Client: The target is an ABM domain-containing protein from Aspergillus.

Target sequence: MAEIHLIATLRPAPGKAAEVHPSHFLPRFALRRSLFTDLQLRQILCETAENVEQLEPSCLTFLLTECRRPDDTIEFKVIERWASQEALEQHQHKSWLRTMYTAFDERDLLAGPEEIEMLKVISGFTTR

Starting minibinder: DPTLSEYAHLAEEAIENGDREGYLRVYREFLERAAQLPDTASTRNARESMAEQYEFFLEEMEQ

Co-folded model of the target and the binder:
């Protein structure tokens, strides 16, 4: 069976704290308007990564990473490798994954939709 | 019991509402819950995140 490679990108929303009147807060807070959504999203993704590691042996790679954008915002990328299309489909039906997406929606954690890029491997290796 | 990420959400709501006593209650409950869990990447991230939020609370809500 062909392995499945993908990258998921998640961008934290600015959060409800961004609507607090700016004159009442330190300049540092104004520059960190997405702080709370960053923290919540990171925590949920950490919990998901633990679930995948412990409960889905057909996931071969699941790396939660973050990067800082030029505008000083944080972006999360999850680098995933699955043993087969069937393995990925089973993952997509897990109840705790649905709970994760419900939390994203109910708490307005994402600035836009999650982006998923399916990757075709042309060359390279993962481990020796 | 709330998940670790739910504590962060409840604490943020308390901050947004100016509910100092509610925030402190949520943070205390978080610390008690986290103390009962194994030391994993998720638990460490939760402790660090909530500590950062607590520092924000001290700077902005306890003036």
């Amino acid at each position: 069976m062909a392995e499945i490679h993908l990258i998921a990108t998640l961008r934290p929303a600015p959060g409800k704290a961004a609507e607090v009147h700016p004159s009442h807060f330190l300049p540092r807070f104004a520059l960190r308007r997405s702080l709370f959504t960053d923290l919540q999203l990171r925590q949920i993704l950490c919990e998901t990564a633990e679930n995948v590691e412990q409960l889905e042996p057909s996931c071969l790679t699941f790396l939660l990473t973050e990067c800082r954008r030029p505008d000083d915002t944080i972006e999360f990328k999850v680098i995933e490798r699955w043993a087969s299309q069937e393995a990925l489909e089973q993952h997509q039906h897990k109840s705790w994954l649905r709970t994760m997406y419900t939390a994203f929606d109910e708490r307005d954690l994402l600035a836009g939709p999650e982006e998923i890029e399916m990757l075709k491997v042309i060359s390279g290796f993962t481990t020796r | 019991d709330p998940t670790l990420s739910e504590y962060a959400h409840l604490a943020e709501e308390a901050i947004e509402n100016g509910d100092r006593e509610g925030y402190l209650r949520v943070y205390r409950e978080f610390l008690e819950r986290a103390a009962q869990l194994p030391d994993t990447a998720s638990t460490r991230n939760a402790r660090e995140s909530m500590a950062e939020q607590y520092e924000f609370f001290l700077e902005e809500m306890e003036q």

Consultant: Every structure and binding outcome here is a prediction, with no experimental measurement behind it.

Client: Which direction does predicted binding move with T3→N + L4→E + E16→V + E52→K?

Consultant: Downward, and the candidate cannot be placed reliably on the target. In the starting binder, E16 on helix 1 rests against target K16 and hydrogen-bonds to the backbone of target A17, while T3, L4 and E52 only graze the surface. Valine cannot make that side-chain bond, but any of these substitutions could be responsible.

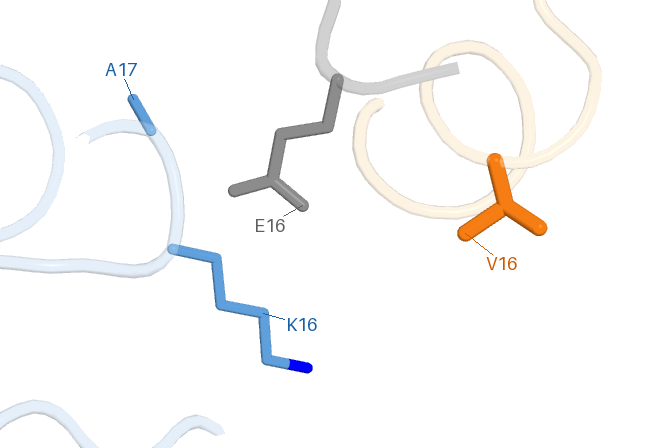
E16→V overlaid on the earlier pose near target K16 and A17, with the old side chain gray, the new one orange and target residues blue. The close-ups each come from a single predicted structure, whose polar contacts are dashed; the text counts only contacts that most of the models share.

Client: Could you estimate whether I15→L strengthens, weakens or preserves binding?

Consultant: Preserves it, by this estimate. On helix 1, the isoleucine lies against target F36, while leucine also reaches L26 and F29. Binder E59 gains a salt bridge to target R32 as well. Either greasy side chain seems to suit this hydrophobic patch, and the starting design remains the incumbent.

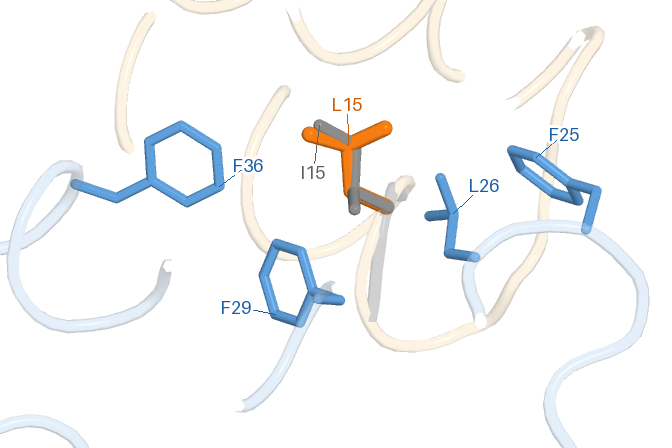
I15→L near target F25, L26, F29 and F36, with the old binder overlaid on the new pose.

Client: Tell me whether E12→I + I15→L + N17→R + S49→V affects binding.

Consultant: It seems to: predicted binding improves, and this becomes the incumbent. Binder I12 gives up glutamate's hydrogen bond to target Q40 but lies against both Q40 and F36. L15 settles on target F29, V49 on helix 3 keeps serine's contact with target L39, and position 17 still has no lasting contact. Binder E48 gains a salt bridge to target R42. Matching nonpolar side chains to a nonpolar surface plausibly helps, though no single substitution can take the credit.

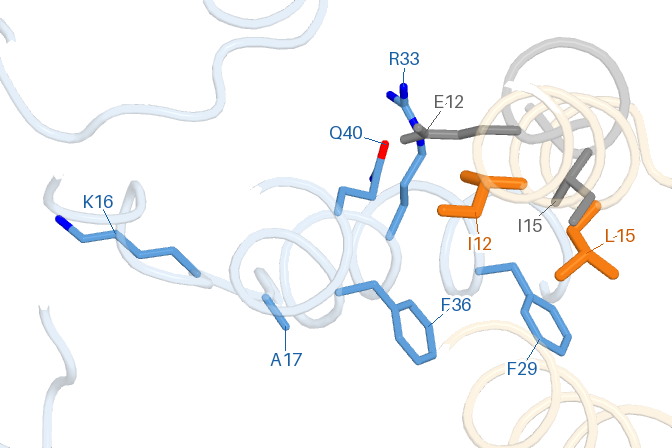
E12→I and I15→L with target K16, A17, F29, R33, F36 and Q40.

Client: Would N45→F make a stronger or a weaker candidate?

Consultant: Much weaker, the prediction suggests, with no dependable pose. Binder N45, on helix 3, hydrogen-bonds to target R42 and Q43 and sits against C46. Phenylalanine cannot form those bonds, and its ring is probably too large for a spot so close to the target helix.

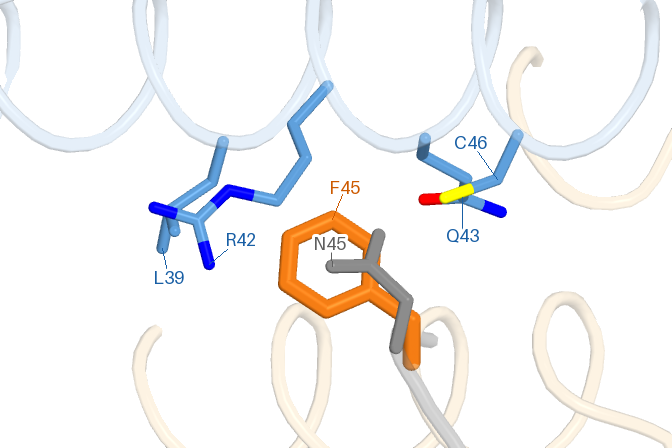
N45→F with target L39, R42, Q43 and C46.

Client: Would swapping the incumbent for L4→I + E16→H + E52→Y + F57→Y improve our hit?

Consultant: No, it is a predicted setback, and the placement becomes uncertain. In the incumbent, E16 forms a salt bridge with target R33 and E52 leans on target L39, while L4 and F57 contribute little contact. Histidine removes the negative charge facing that arginine, a possible cause that cannot be separated from the other substitutions.

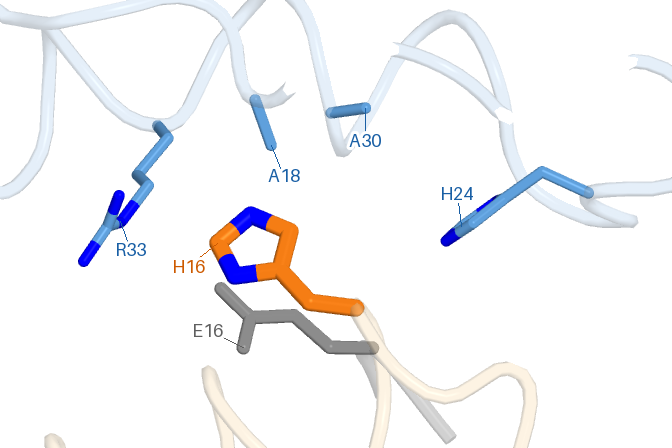
E16→H with target A18, H24, A30 and R33.

Client: Label S42→Y as gain, loss or neutral for binding.

Consultant: A large predicted loss, leaving no credible pose. Binder S42, near the start of helix 3, hydrogen-bonds to target Q43 and nestles against C46. Tyrosine also has a hydroxyl, but carries it beyond a bulky ring, so I infer that there is too little room.

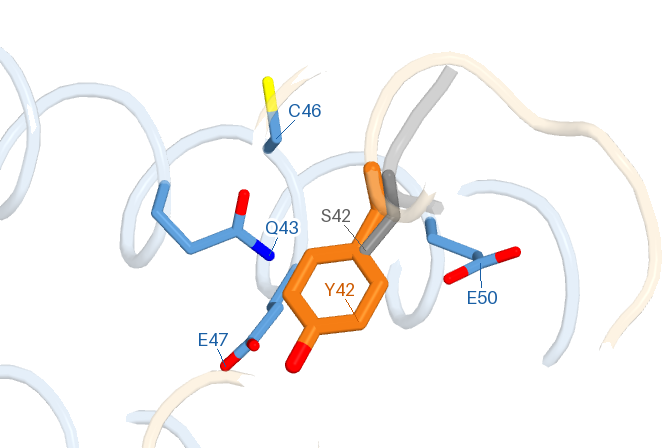
S42→Y overlaid on the earlier pose, with target Q43, C46, E47 and E50.

Client: Which way does E6→L move predicted binding?

Consultant: Downward. On helix 1, both side chains merely brush target R107, and binder Q63 even gains contact with target R28. The contacts don't explain the decline, though losing a negative charge near an arginine may matter.

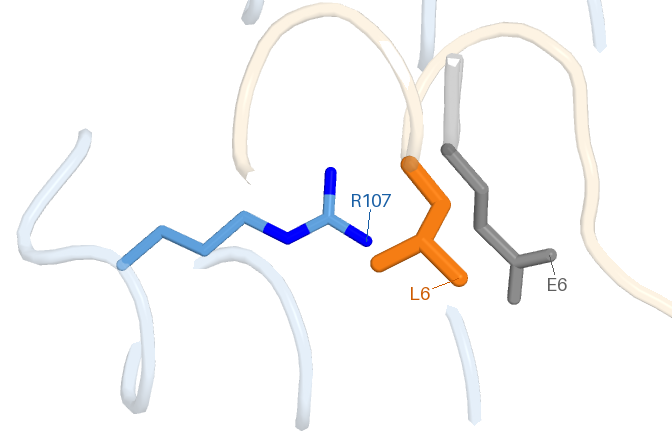
E6→L beside target R107.

Client: What is your best estimate for S42→V + A46→L + E48→D + F56→V: does it strengthen, weaken or preserve binding?

Consultant: Weakens it greatly, by this estimate, and no trustworthy pose emerges. All of these lie on helix 3. In the incumbent, S42 and the backbone of A46 hydrogen-bond to target Q43, E48 pairs with target R42, and F56 covers target F29, R32 and F36. The candidate adds bulk at the close-fitting end, shortens the acid and removes an aromatic ring. Any of those could hurt.

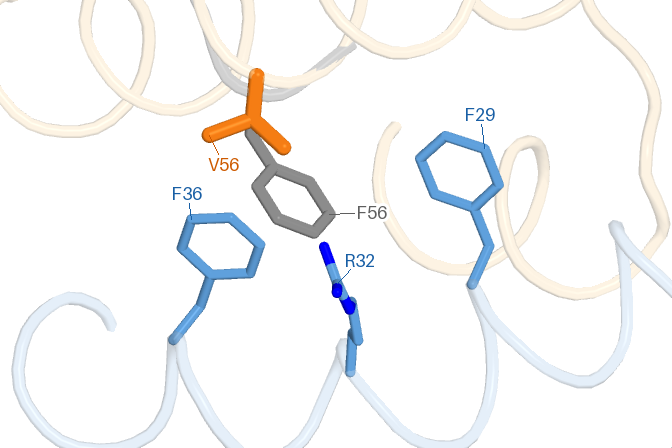
F56→V overlaid on the earlier pose, with target F29, R32 and F36.

Client: Does S5→T + G18→V + T40→V + M61→I affect how the binder binds?

Consultant: It seems to: predicted binding weakens, and the pose is unreliable. Binder S5 on helix 1 hydrogen-bonds to target E47, and T40 in a loop does so to target E50. G18, in another loop, has no lasting contact, and M61 only skims target F25. Branched side chains might disturb the bonds or strain the loop at the glycine, but the cause is unresolved.

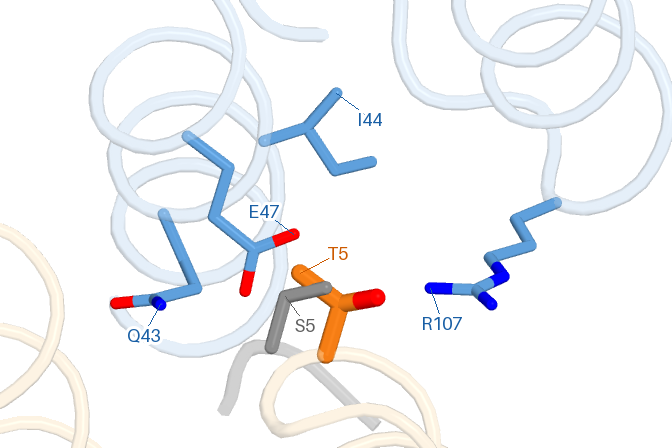
S5→T with target Q43, I44, E47 and R107.

Client: Would N45→A be a stronger or a weaker candidate?

Consultant: Much stronger, by prediction, and it becomes the incumbent. Alanine gives up asparagine's hydrogen bonds to target R42 and Q43 and simply rests on Q43. Its surroundings shift: binder S5 trades its bonds to target E47 for one to R107, and binder S42 loses its bond to target Q43. Binder A8 now meets target Q40, and the backbone of binder A41 bonds to target E50. Given phenylalanine's result, I infer that a small, helix-friendly residue seats better here, and that asparagine's bonds are dispensable.

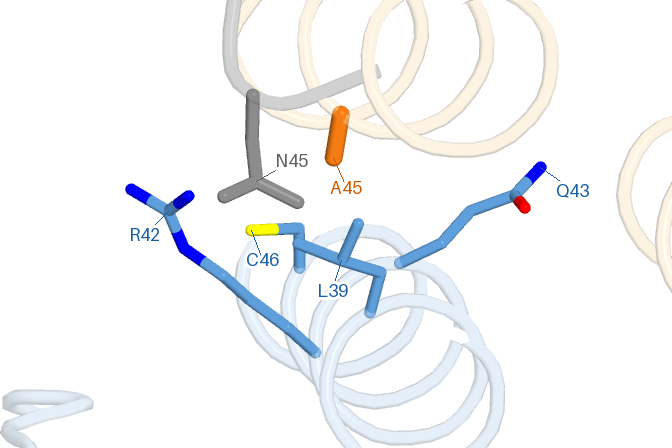
N45→A with target L39, R42, Q43 and C46.

Client: Would replacing the incumbent with A8→I improve our hit?

Consultant: No, it is a major predicted setback. Binder A8 on helix 1 touches target Q40, and isoleucine reaches Q43 too, while binder S5 loses its contact with Q43. Binder I12 gains target Q40, and binder F56 and E60 gain target R28, yet the candidate still falls behind. The branched side chain may wedge the helices apart.

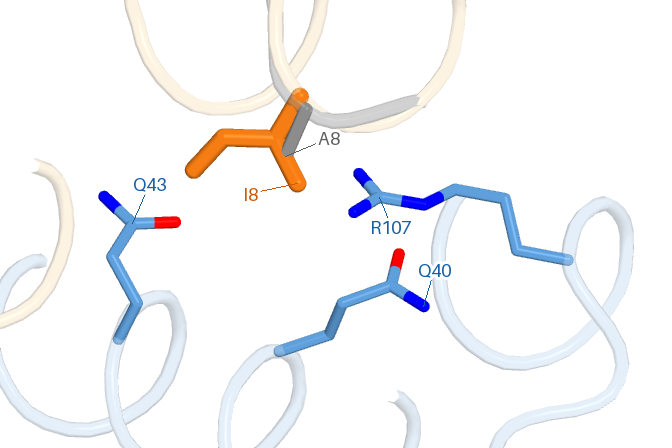
A8→I with target Q40, Q43 and R107.

Client: Is Q53→A a gain, a loss or neutral?

Consultant: A predicted gain, giving a new incumbent. The glutamine on helix 3 lies against target F36, which alanine hardly reaches. Binder A8 loses target Q40 as I12 picks it up, and binder F56 and E60 meet target R28. Those new contacts also appear with A8→I, so they cannot be the whole explanation. Removing a polar amide from beside a hydrophobic ring may be what helps.

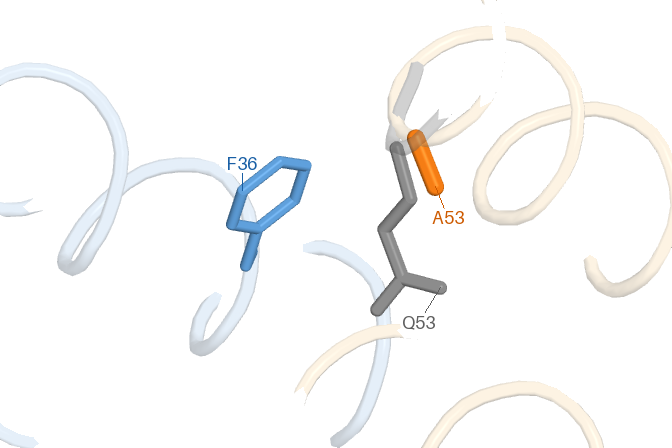
Q53→A beside target F36.

Client: In which direction does F56→Y take predicted binding?

Consultant: Nowhere; it stays about flat. Tyrosine keeps phenylalanine's contacts with target R28, F29, R32 and F36, dropping only L26. The shared ring seems to do the work, and the incumbent keeps F56.

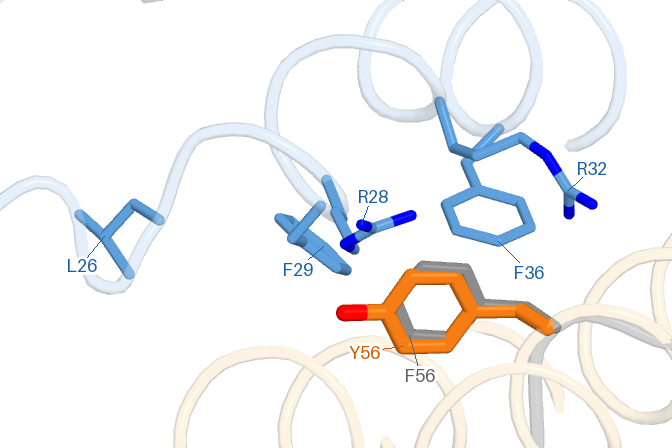
F56→Y with target L26, R28, F29, R32 and F36.

Client: Could you estimate whether L15→G strengthens, weakens or preserves binding?

Consultant: Weakens it sharply, by this estimate. Glycine loses leucine's contact with target F29, and binder I12 and E16 lose that ring too. Binder S5 drops its bond to target R107, and a closer contact between binder A53 and target F36 does not compensate. Glycine probably both leaves a hydrophobic gap and loosens helix 1.

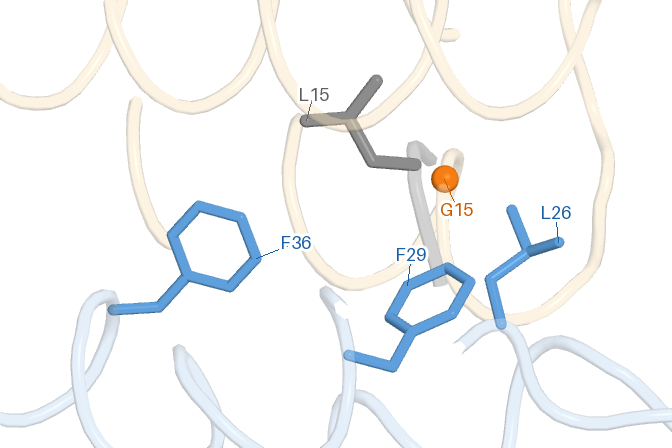
L15→G with target L26, F29 and F36.

Client: Tell me whether T40→V alone affects binding.

Consultant: It doesn't appear to in the prediction, so the incumbent stands. The loop threonine hydrogen-bonds to target E50, while the similarly shaped valine just rests against it. That bond seems dispensable, perhaps because binder A41 and S42 also bond to E50.

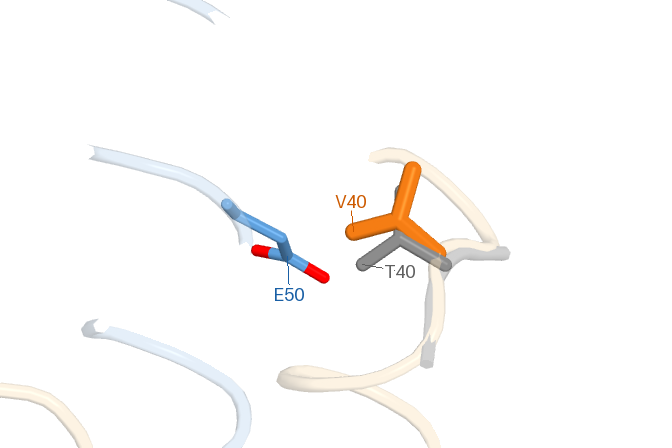
T40→V beside target E50.

Client: Would S5→Y + L15→F + S42→I + E48→D be stronger or weaker?

Consultant: Far weaker, the prediction suggests, with no settled pose. Binder S5 fits against target Q43 and I44 and bonds to E47 and R107, while binder S42 fits against target C46 and E47 and bonds to E50. Enlarging these serines probably crowds the interface. However, L15 at target F29 and E48 at target R42 change too, so the blame cannot be assigned.

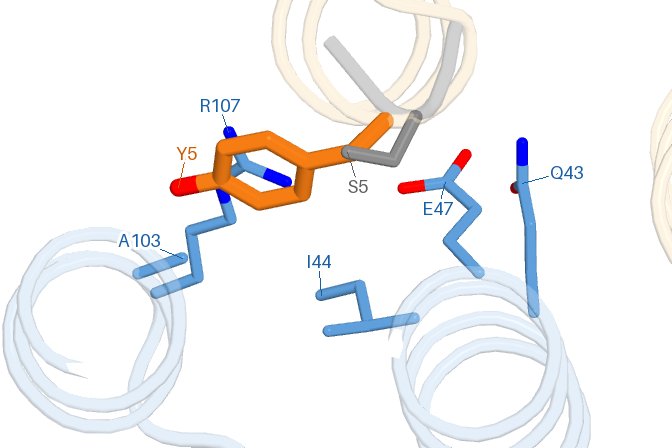
S5→Y overlaid on the earlier pose, with target Q43, I44, E47, A103 and R107.

Client: Would swapping the incumbent for L4→A + S5→T + E6→D + E48→D improve our hit?

Consultant: No, it is a large predicted setback. Binder T5 hydrogen-bonds to target Q43 and E47 but lacks serine's contacts with I44 and R107. The shorter A4 and D6 lose their faint contacts, and D48 loses the salt bridge to target R42 and only grazes L39. Binder A41 does gain target C46. Reduced reach toward the arginines may contribute, as may aspartate's poorer fit in helices, but neither is isolated.

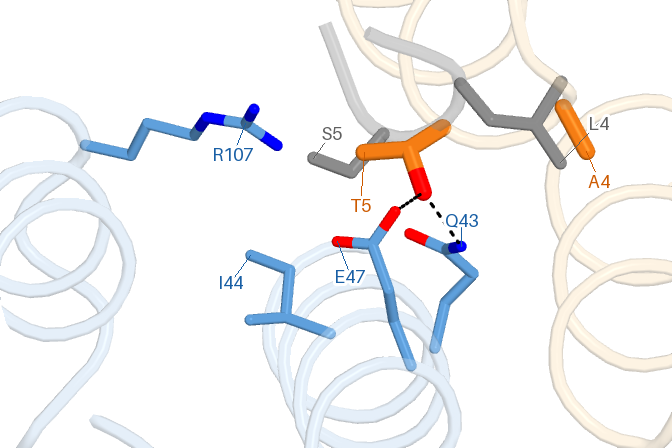
S5→T and L4→A with target Q43, I44, E47 and R107.

Client: Label M61→I as gain, loss or neutral.

Consultant: Neutral, as predicted. Near the end of helix 3, methionine touches target L26, whereas isoleucine makes no lasting contact. Binder Q63 replaces E60 against target R28, and binder A45 gains target C46. This edge of the interface seems tolerant, and the incumbent stays.

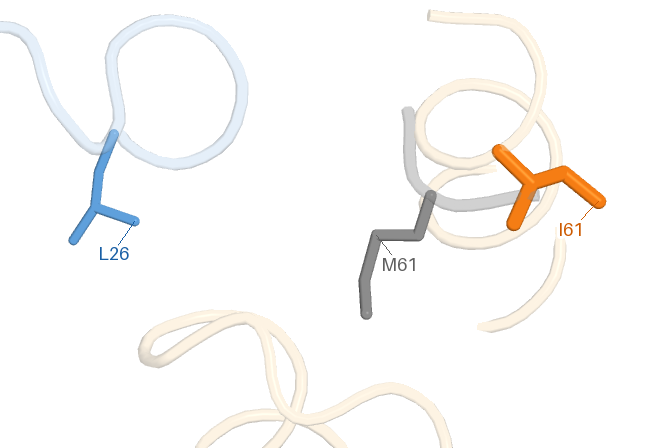
M61→I beside target L26.

Client: Which design comes out best overall?

Consultant: The incumbent carrying E12→I + I15→L + N17→R + N45→A + S49→V + Q53→A. It is predicted to bind far better than the start, with a confidently modelled interface.

Final sequence: DPTLSEYAHLAIEALERGDREGYLRVYREFLERAAQLPDTASTRAAREVMAEAYEFFLEEMEQ

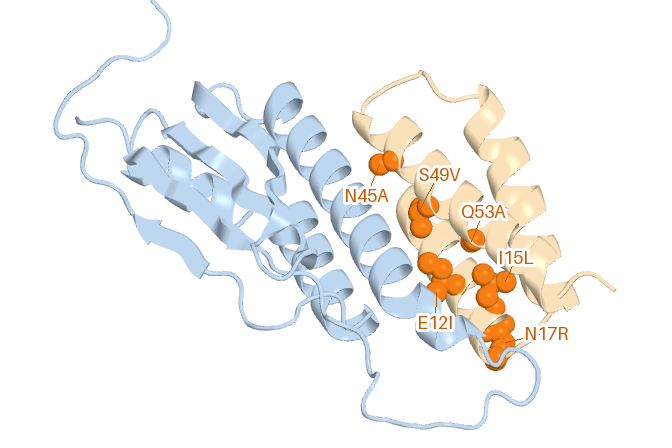
The whole final complex, with the target pale blue, the binder pale orange and side chains that differ from the start as orange spheres.

Client: What does this target want from a binder?

Consultant: The predictions favor hydrophobic cover for target F29, F36 and L39, supplied by binder I12, L15, V49 and F56. Leucine or isoleucine serves at 15, and phenylalanine or tyrosine at 56. Along the target helix from Q40 to E50, they favor small binder residues: alanine at 8 and 45, serine at 42, and probably serine at 5 and alanine at 46, where the evidence comes only from combined substitutions. Alanine is also preferred to glutamine at 53, beside target F36.

Around that core, binder E16, E48 and E59 pair with target R33, R42 and R32, although none is tested alone. Binder positions 40 and 61 tolerate the substitutions tried there singly. The predictions argue against glycine at 15, leucine in place of E6 and, above all, bulky side chains at 8, 42 or 45.